The starting design was a 71-residue minibinder that laid three of its strands across a sheet of the target, a DUF2251 domain-containing protein, with loops near both ends of its chain also reaching the surface. The structures and binding effects described here, however plausible, were computed rather than measured.

Target sequence: MMDKTLLVIYEKQTFHVGQDTFIESTVENDNAVVFEDNCETGYFYAVDRSNNGLKVLDGLHIYNVANVTDRHKPSTVKILWNEKLSKAFLSINDYYHAVFDFQNHAGYCRNGFPETNNSWSDIKERKLTDSLLEELYRNNDR

Starting binder sequence: QYGKSKLLSKKIFDNIDEVVEELEEYGYEVEGPYFINATKDGKEYLSVIDIDPIIVDGKEKLLVKIFVREL

Structure prediction before any mutation:
Amino acid sequence: MMDKTLLVIYEKQTFHVGQDTFIESTVENDNAVVFEDNCETGYFYAVDRSNNGLKVLDGLHIYNVANVTDRHKPSTVKILWNEKLSKAFLSINDYYHAVFDFQNHAGYCRNGFPETNNSWSDIKERKLTDSLLEELYRNNDR
Amino acid sequence: QYGKSKLLSKKIFDNIDEVVEELEEYGYEVEGPYFINATKDGKEYLSVIDIDPIIVDGKEKLLVKIFVREL
């Protein structure tokens, strides 16, 4: 039961898996994420928008287009933020695929890859489980 | 505002260093692995390196697709 913790939808768009898609969500404290479908792979990125640039901090694999059924039907992608604007959640068709935690510099996705290889995060385990999602959803930022 | 994703290269490589060389041959200045911010002719790009291990003649190789998108 997650309806007592407020996540705010900042982006909601219809798209087709395998069609070029690039959706950014930047919030008031300049935390930012991007959902990309590059026609072969779906990715979720934490990005730095300093100096009007877009620098990738961390990246998460969401899906291979070839493995997705029903690609001709539209999907709904949402990017949601918690109240403190410290966590961004990626939902596709109301299923949470990934979370970026900007307070702890961590990215999690259902596939748990690619391995962390950047200067922003050093976590070793990044698989998003339902248990971890519930913890992240209910974890109040202090 | 943002460009479309373009497949820049789809090749079989022996190692990741060759992939970076390929980007540099296309004129990109490369910063970091996997999800690379690249610069060409004063413009910023997101470069994504999709690496798939495959077997060719009994040897493991890397099937690499390099995608670029103007930011």
């Amino acid at each position: 039961m997650m309806d007592k913790t407020l996540l705010v939808i900042y982006e909601k768009q219809t798209f087709h898996v395998g069609q070029d898609t690039f959706i950014e969500s930047t919030v008031e404290n300049d935390n930012a994420v991007v959902f990309e479908d590059n026609c072969e792979t779906g990715y979720f990125y934490a990005v730095d928008r300093s100096n009007n640039g877009l620098k990738v901090l961390d990246g998460l694999h969401i899906y291979n287009v070839a493995n997705v059924t029903d690609r001709h039907k539209p999907s709904t992608v949402k990017i949601l933020w918690n109240e403190k604007l410290s966590k961004a959640f990626l939902s596709i068709n109301d299923y949470y695929h990934a979370v970026f935690d900007f307070q702890n510099h961590a990215g999690y996705c259902r596939n748990g890859f690619p391995e962390t290889n950047n200067s922003w995060s050093d976590i070793k385990e990044r698989k998003l489980t339902d248990s971890l999602l519930e913890e992240l959803y209910r974890n109040n930022d202090r | 505002q943002y460009g479309k994703s373009k497949l820049l290269s789809k090749k079989i490589f022996d190692n990741i260093d060759e992939v970076v060389e390929e980007l540099e041959e296309y004129g990109y200045e490369v910063e970091g692995p996997y999800f690379i911010n690249a610069t060409k002719d004063g413009k910023e790009y997101l470069s994504v390196i999709d690496i798939d291990p495959i077997i060719v003649d009994g040897k493991e190789k890397l099937l690499v697709k390099i995608f670029v998108r103007e930011l």

The target presented an aromatic patch, F22, Y43 and Y45, alongside the acidic D20, E24, E36 and E40. Binder residues F35, L46 and V48 covered the tyrosines, K65 and R69 formed salt bridges, and N37 hydrogen-bonded to the target's backbone.

## Mutant 1: positions 5 and 37

The first edits were S to K at position 5 and N to W at position 37. S5, in a loop, had touched target N38 and made a backbone hydrogen bond to D20; N37, on strand 2, had bonded to the backbone of target L54 and V56.

We'd expect this mutant to bind far more weakly than the start. It could not be placed reliably on the target. Tryptophan cannot reproduce asparagine's paired hydrogen bonds, a plausible cause, though the lysine may have contributed.

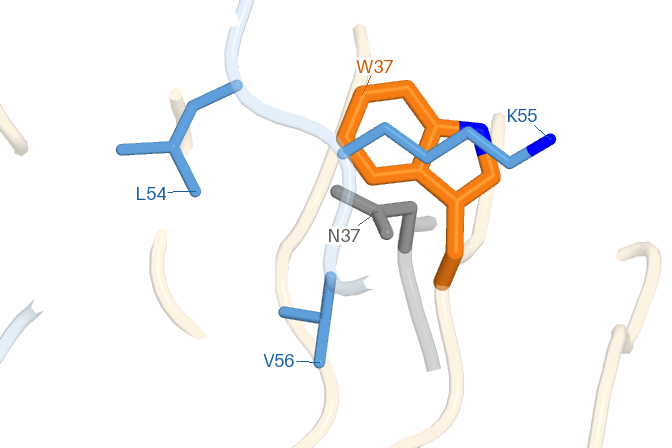
N to W at position 37, with the old side chain gray, the new one orange, and target L54, K55 and V56 blue. In every panel, a dashed line is a polar contact in that particular model; only those that persist from model to model count as bonds in the text.

## Mutant 2: positions 35 and 36

Strand 2 took F to A at position 35 and I to S at position 36. F35 had rested against target Y43, Y45, G59 and P114, while I36 had no steady partner.

Predicted affinity improved greatly, and this became the working design. A35 still met both tyrosines, S36 grazed target V56, and binder Y34 gained contact with target F113 and E115, although hydrogen bonds from binder S5 and D50 disappeared. Removing bulk may have let the strand settle better, but neither edit was tested alone.

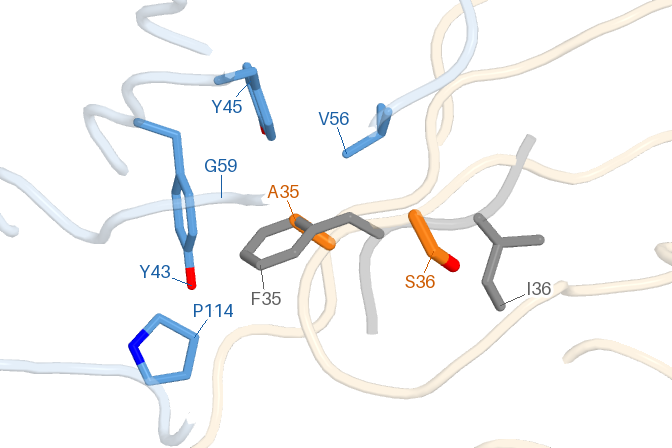
F to A at position 35 and I to S at position 36, beside target Y43, Y45 and V56.

## Mutant 3: position 69

On strand 4, R to L at position 69 replaced an arginine that formed salt bridges with target D20 and E36 and leaned on F22.

On this prediction, the edit would make binding much weaker. Leucine kept only F22, and binder N37 lost its bond to target L54. Hydrophobic contact apparently could not substitute for pairing with the acids.

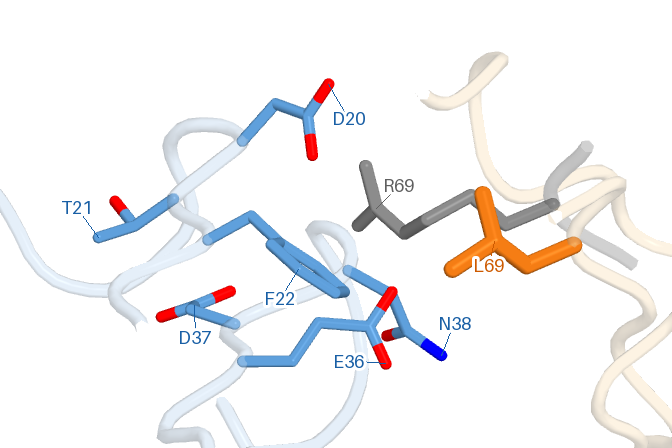
R to L at position 69, near target D20, F22 and E36.

## Mutant 4: position 46

Next came L to R at position 46, on strand 3, where leucine had lain against target F22 and Y45.

This mutant was modelled as a far weaker binder than the working design, with no dependable bound arrangement. A long, charged side chain was probably hard to accommodate against those rings.

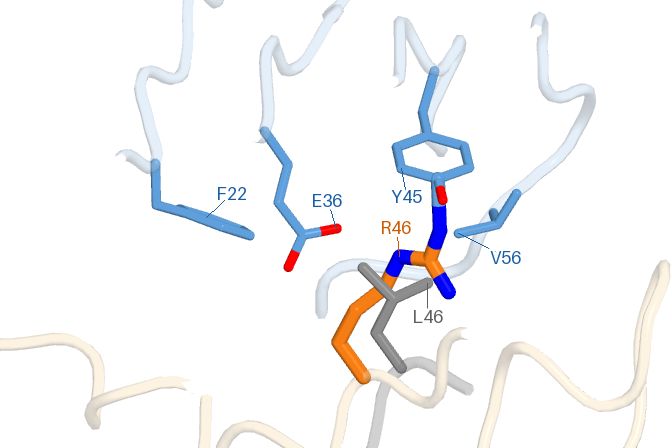
L to R at position 46, among target F22, E36, Y45 and V56.

## Mutant 5: position 2

The edit Y to R at position 2 replaced a loop tyrosine that contacted target F22 and L54 and hydrogen-bonded to E24.

It made for an essentially unchanged binder in the prediction and was not kept. Arginine retained only F22, suggesting that the tyrosine's other contacts added little.

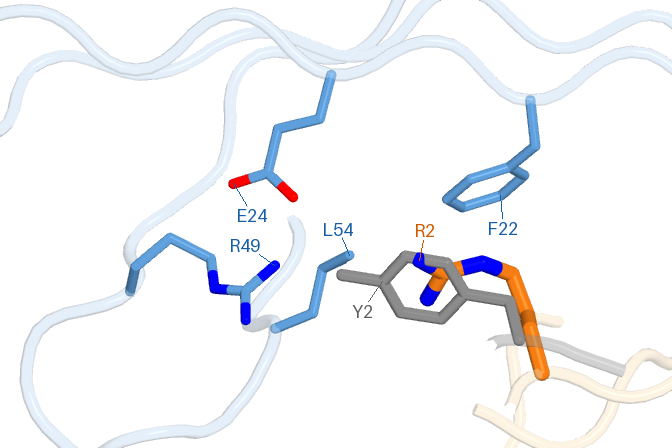
Y to R at position 2, with target F22, E24, R49 and L54.

## Mutant 6: positions 34 and 71

Two loops changed, with Y to Q at position 34 and L to I at position 71. Y34 had covered target F113, P114 and E115, and L71 had touched target L54.

Were the binder to take on both, the expected result would be little change in binding, and neither was carried forward. Q34 reached only P114, I71 kept L54, and the hydrogen bonds from binder S5 and D50 returned, perhaps offsetting the lost ring.

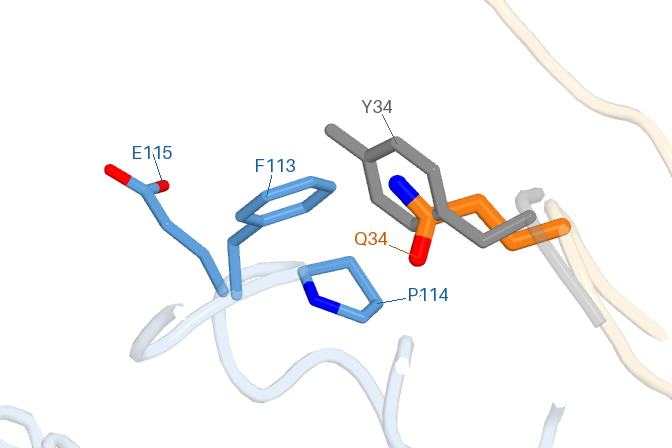
Y to Q at position 34, beside target F113, P114 and E115.

## Mutant 7: positions 34 and 36

Here Y to N at position 34 accompanied S to L at position 36. The tyrosine had lain along target F113 to E115, and the serine had just brushed target V56.

We'd expect binding far weaker than the working design's. N34 bonded to the backbone of target N117 and L36 pressed against V56, but binder A35 lost target Y45 and binder L46 lost target F22. The new contacts may have drawn the binder away from the aromatic patch; either edit could have been responsible.

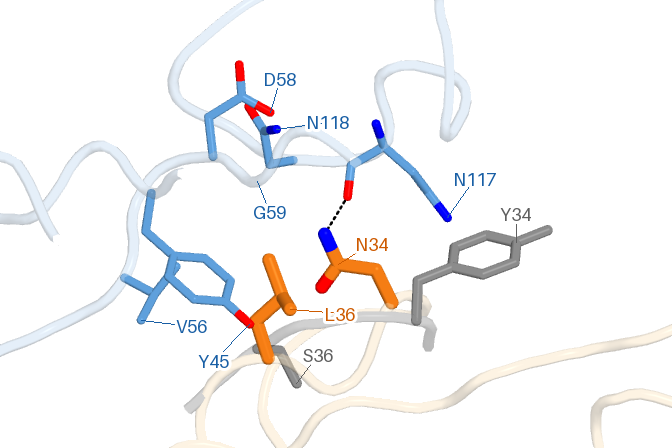
Y to N at position 34 and S to L at position 36, near target V56 and N117, with the old binder superimposed on the new pose.

## Mutant 8: position 69

The edit R to D at position 69 reversed the charge that had paired with target D20 and E36.

Computed affinity fell sharply, and no trustworthy complex emerged. The likely reason was that a carboxylate facing two others turned attraction into repulsion.

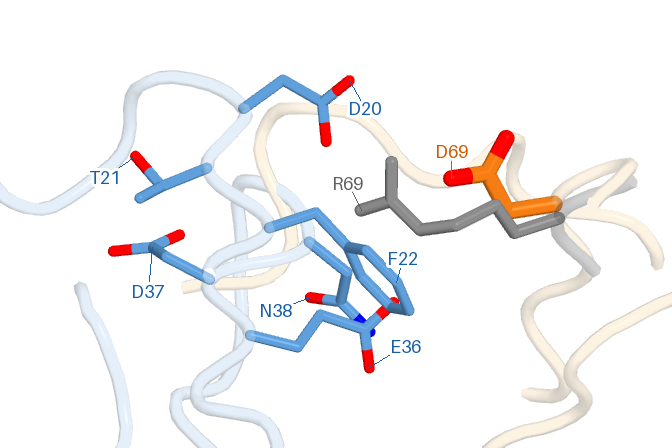
R to D at position 69, overlaid on the earlier pose beside target D20, F22 and E36.

## Mutant 9: positions 31 and 69

This mutant combined E to N at position 31 with R to M at position 69. E31, in a loop, had formed a salt bridge with target K55, as R69 had with D20 and E36.

By the prediction, the pair would weaken binding greatly. The binder's placement was uncertain. Neutralizing both residues presumably removed those bridges, and the earlier leucine result suggested that losing arginine could have sufficed.

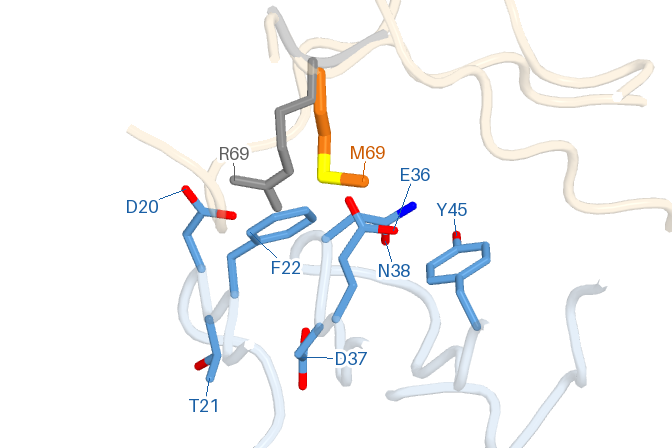
R to M at position 69, overlaid on the earlier pose near target D20, F22 and E36.

## Mutant 10: positions 35 and 69

The edits were A to Q at position 35 and R to K at position 69. Alanine had met target Y43 and Y45, and arginine had engaged target D20, E36 and F22.

The mutant was predicted to be a much weaker binder. K69 preserved all of arginine's partners, while Q35 traded Y43 for target G59, bonding to its backbone, and binder L46 lost F22. Glutamine may have crowded a site suited to something small, or lysine may have bridged the acids less well; the contacts did not settle which.

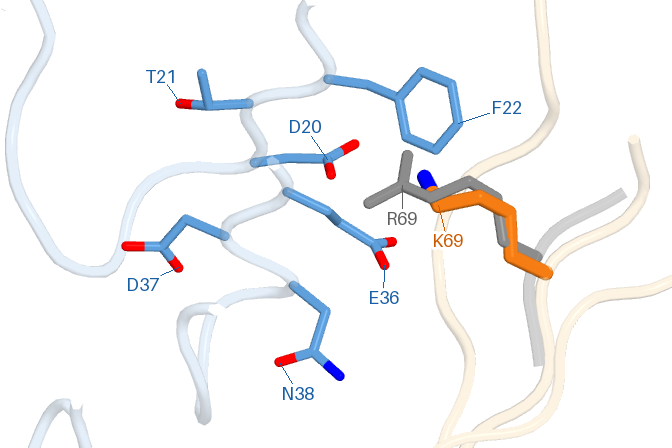
R to K at position 69, with target D20, F22 and E36.

## Mutant 11: position 48

On strand 3, V to E at position 48 replaced a valine resting on target Y43.

This made for a far worse binder in the model. Glutamate hydrogen-bonded to target N38 and Y45 but sat close to E36, and binder L46 again lost F22. Repulsion and the cost of burying a charge probably outweighed the new bonds.

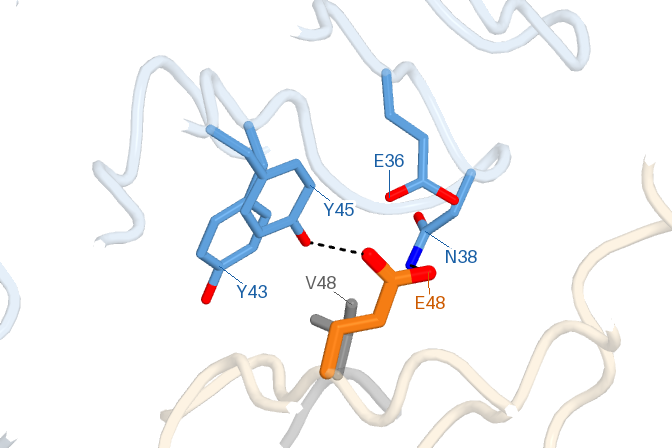
V to E at position 48, among target E36, N38, Y43 and Y45.

## Mutant 12: positions 36 and 69

This time S to L at position 36 came with R to Y at position 69. Serine had skimmed target V56, and arginine had bridged target D20 and E36.

With both edits, the expected result would be a large loss of binding. No reliable bound structure was obtained. Tyrosine's lack of positive charge was a likely cause, though L36 had also appeared in another much weaker prediction.

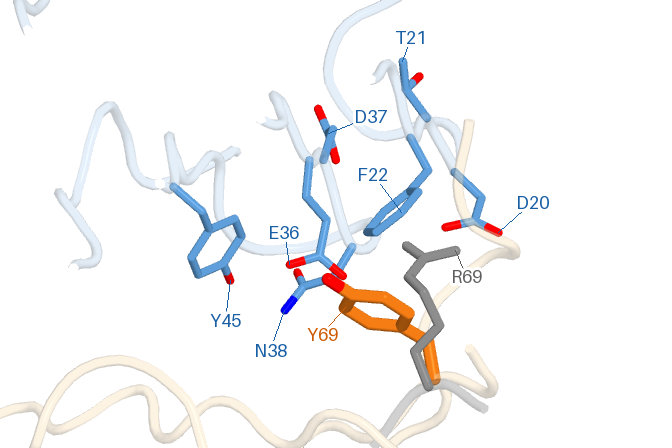
R to Y at position 69, overlaid on the earlier pose by target D20, F22 and E36.

## Mutant 13: position 35

The edit A to P at position 35 altered the strand 2 residue facing target Y43 and Y45.

We'd expect weaker binding than the working design's. Proline kept only Y45, and neighbouring binder Y34 lost target F113 and E115. Although compact, proline restricts the backbone and lacks an amide hydrogen, so it may have distorted the strand.

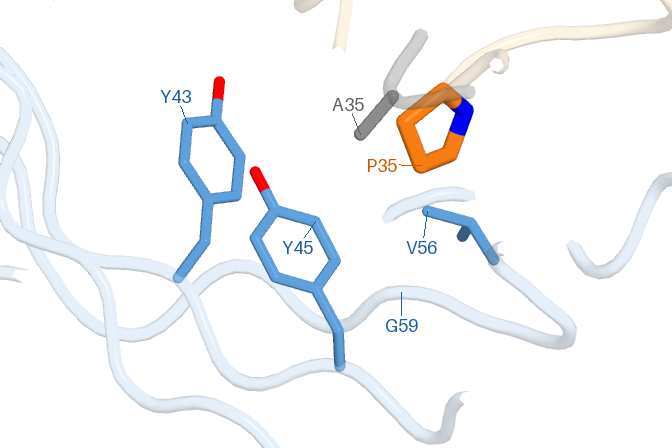
A to P at position 35, beside target Y43, Y45, V56 and G59.

## Mutant 14: position 50

On strand 3, D to H at position 50 replaced an aspartate in only glancing contact with target T41 and N64.

Predicted affinity improved, and this became the working design. Histidine settled against N64, although a few contacts elsewhere lapsed. Aspartate had sat near target E40 in the starting complex, so shedding negative charge may have helped alongside the ring's packing.

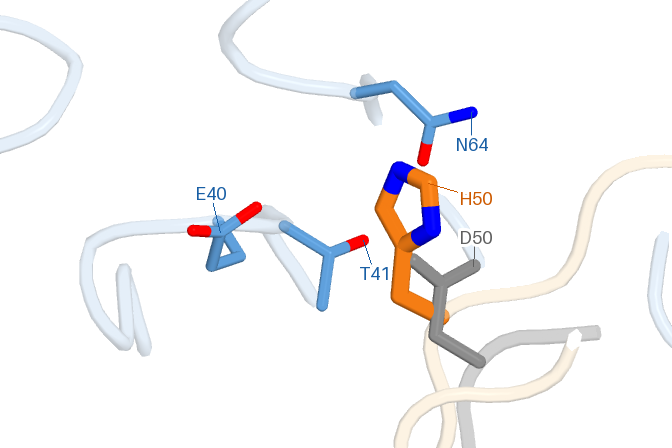
D to H at position 50, with target E40, T41 and N64.

## Mutant 15: positions 37 and 65

Here N to W at position 37 was paired with K to Y at position 65. N37 had bonded to the backbone of target L54 and V56, while K65, on strand 4, had paired with target E40.

On this prediction, binding would be weaker. W37 still lay against target K55 and V56 but made neither hydrogen bond, and Y65 found no steady partner. Either polar loss could have accounted for the decline.

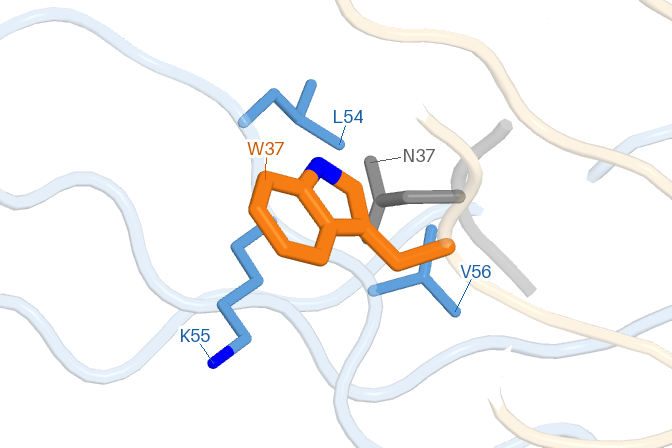
N to W at position 37, against target L54, K55 and V56.

## Mutant 16: positions 19 and 51

The edits were V to A at position 19, in helix 1, and I to P at position 51, on strand 3. V19 had no steady target contact, and I51 had touched target F113.

This mutant was modelled as a stronger binder, and both edits were kept. A19 remained unengaged and P51 retained F113. Binder H50 shifted its packing from target N64 to T41, while binder P33 and A35 regained target N117 and Y45, respectively. Proline may have repositioned the neighbouring histidine, but a contribution from the helix could not be excluded.

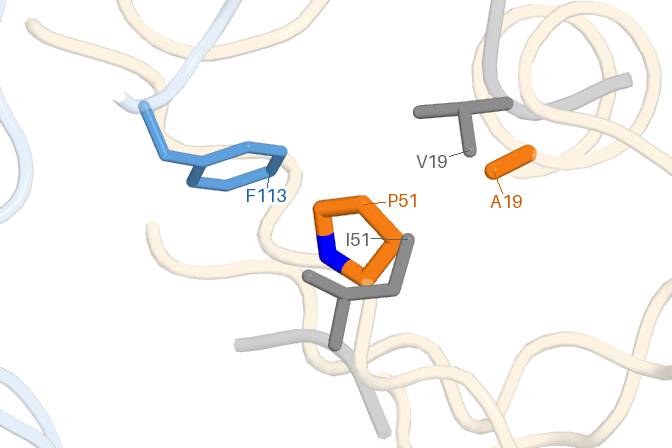
I to P at position 51 and V to A at position 19, with target F113.

## What the target wants from a binder

The best design was mutant 16, carrying A19, A35, S36, H50 and P51. It had a confidently modelled interface and was predicted to bind far more strongly than the start.

Final binder sequence: QYGKSKLLSKKIFDNIDEAVEELEEYGYEVEGPYASNATKDGKEYLSVIHPDPIIVDGKEKLLVKIFVREL

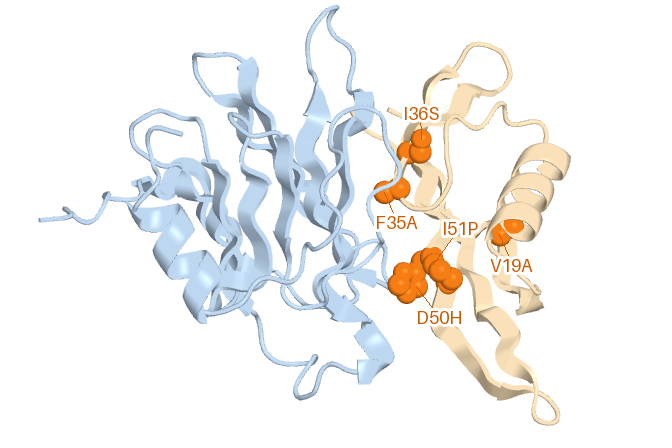
The final complex, with the target pale blue, the binder pale orange, and side chains differing from the start as orange spheres.

The predictions favored modest nonpolar side chains over the target's aromatic patch: leucine at binder position 46, valine at 48, and alanine at 35, introduced together with serine at 36. Around these they favored arginine at 69 for target D20 and E36, and histidine at 50, which in the final complex touched target T41, Y43 and H61 and hydrogen-bonded to Y43 and N64. Support for asparagine at 37, lysine at 65, and proline at 51 with alanine at 19 came only from paired edits. Positions 2, 34 and 71 showed some latitude.

The predictions argued against charge at 46 or 48, proline and probably bulk at 35, and giving up the arginine at 69. New hydrogen bonds were no guarantee of better predicted binding, particularly when they brought another acid up to this acidic face.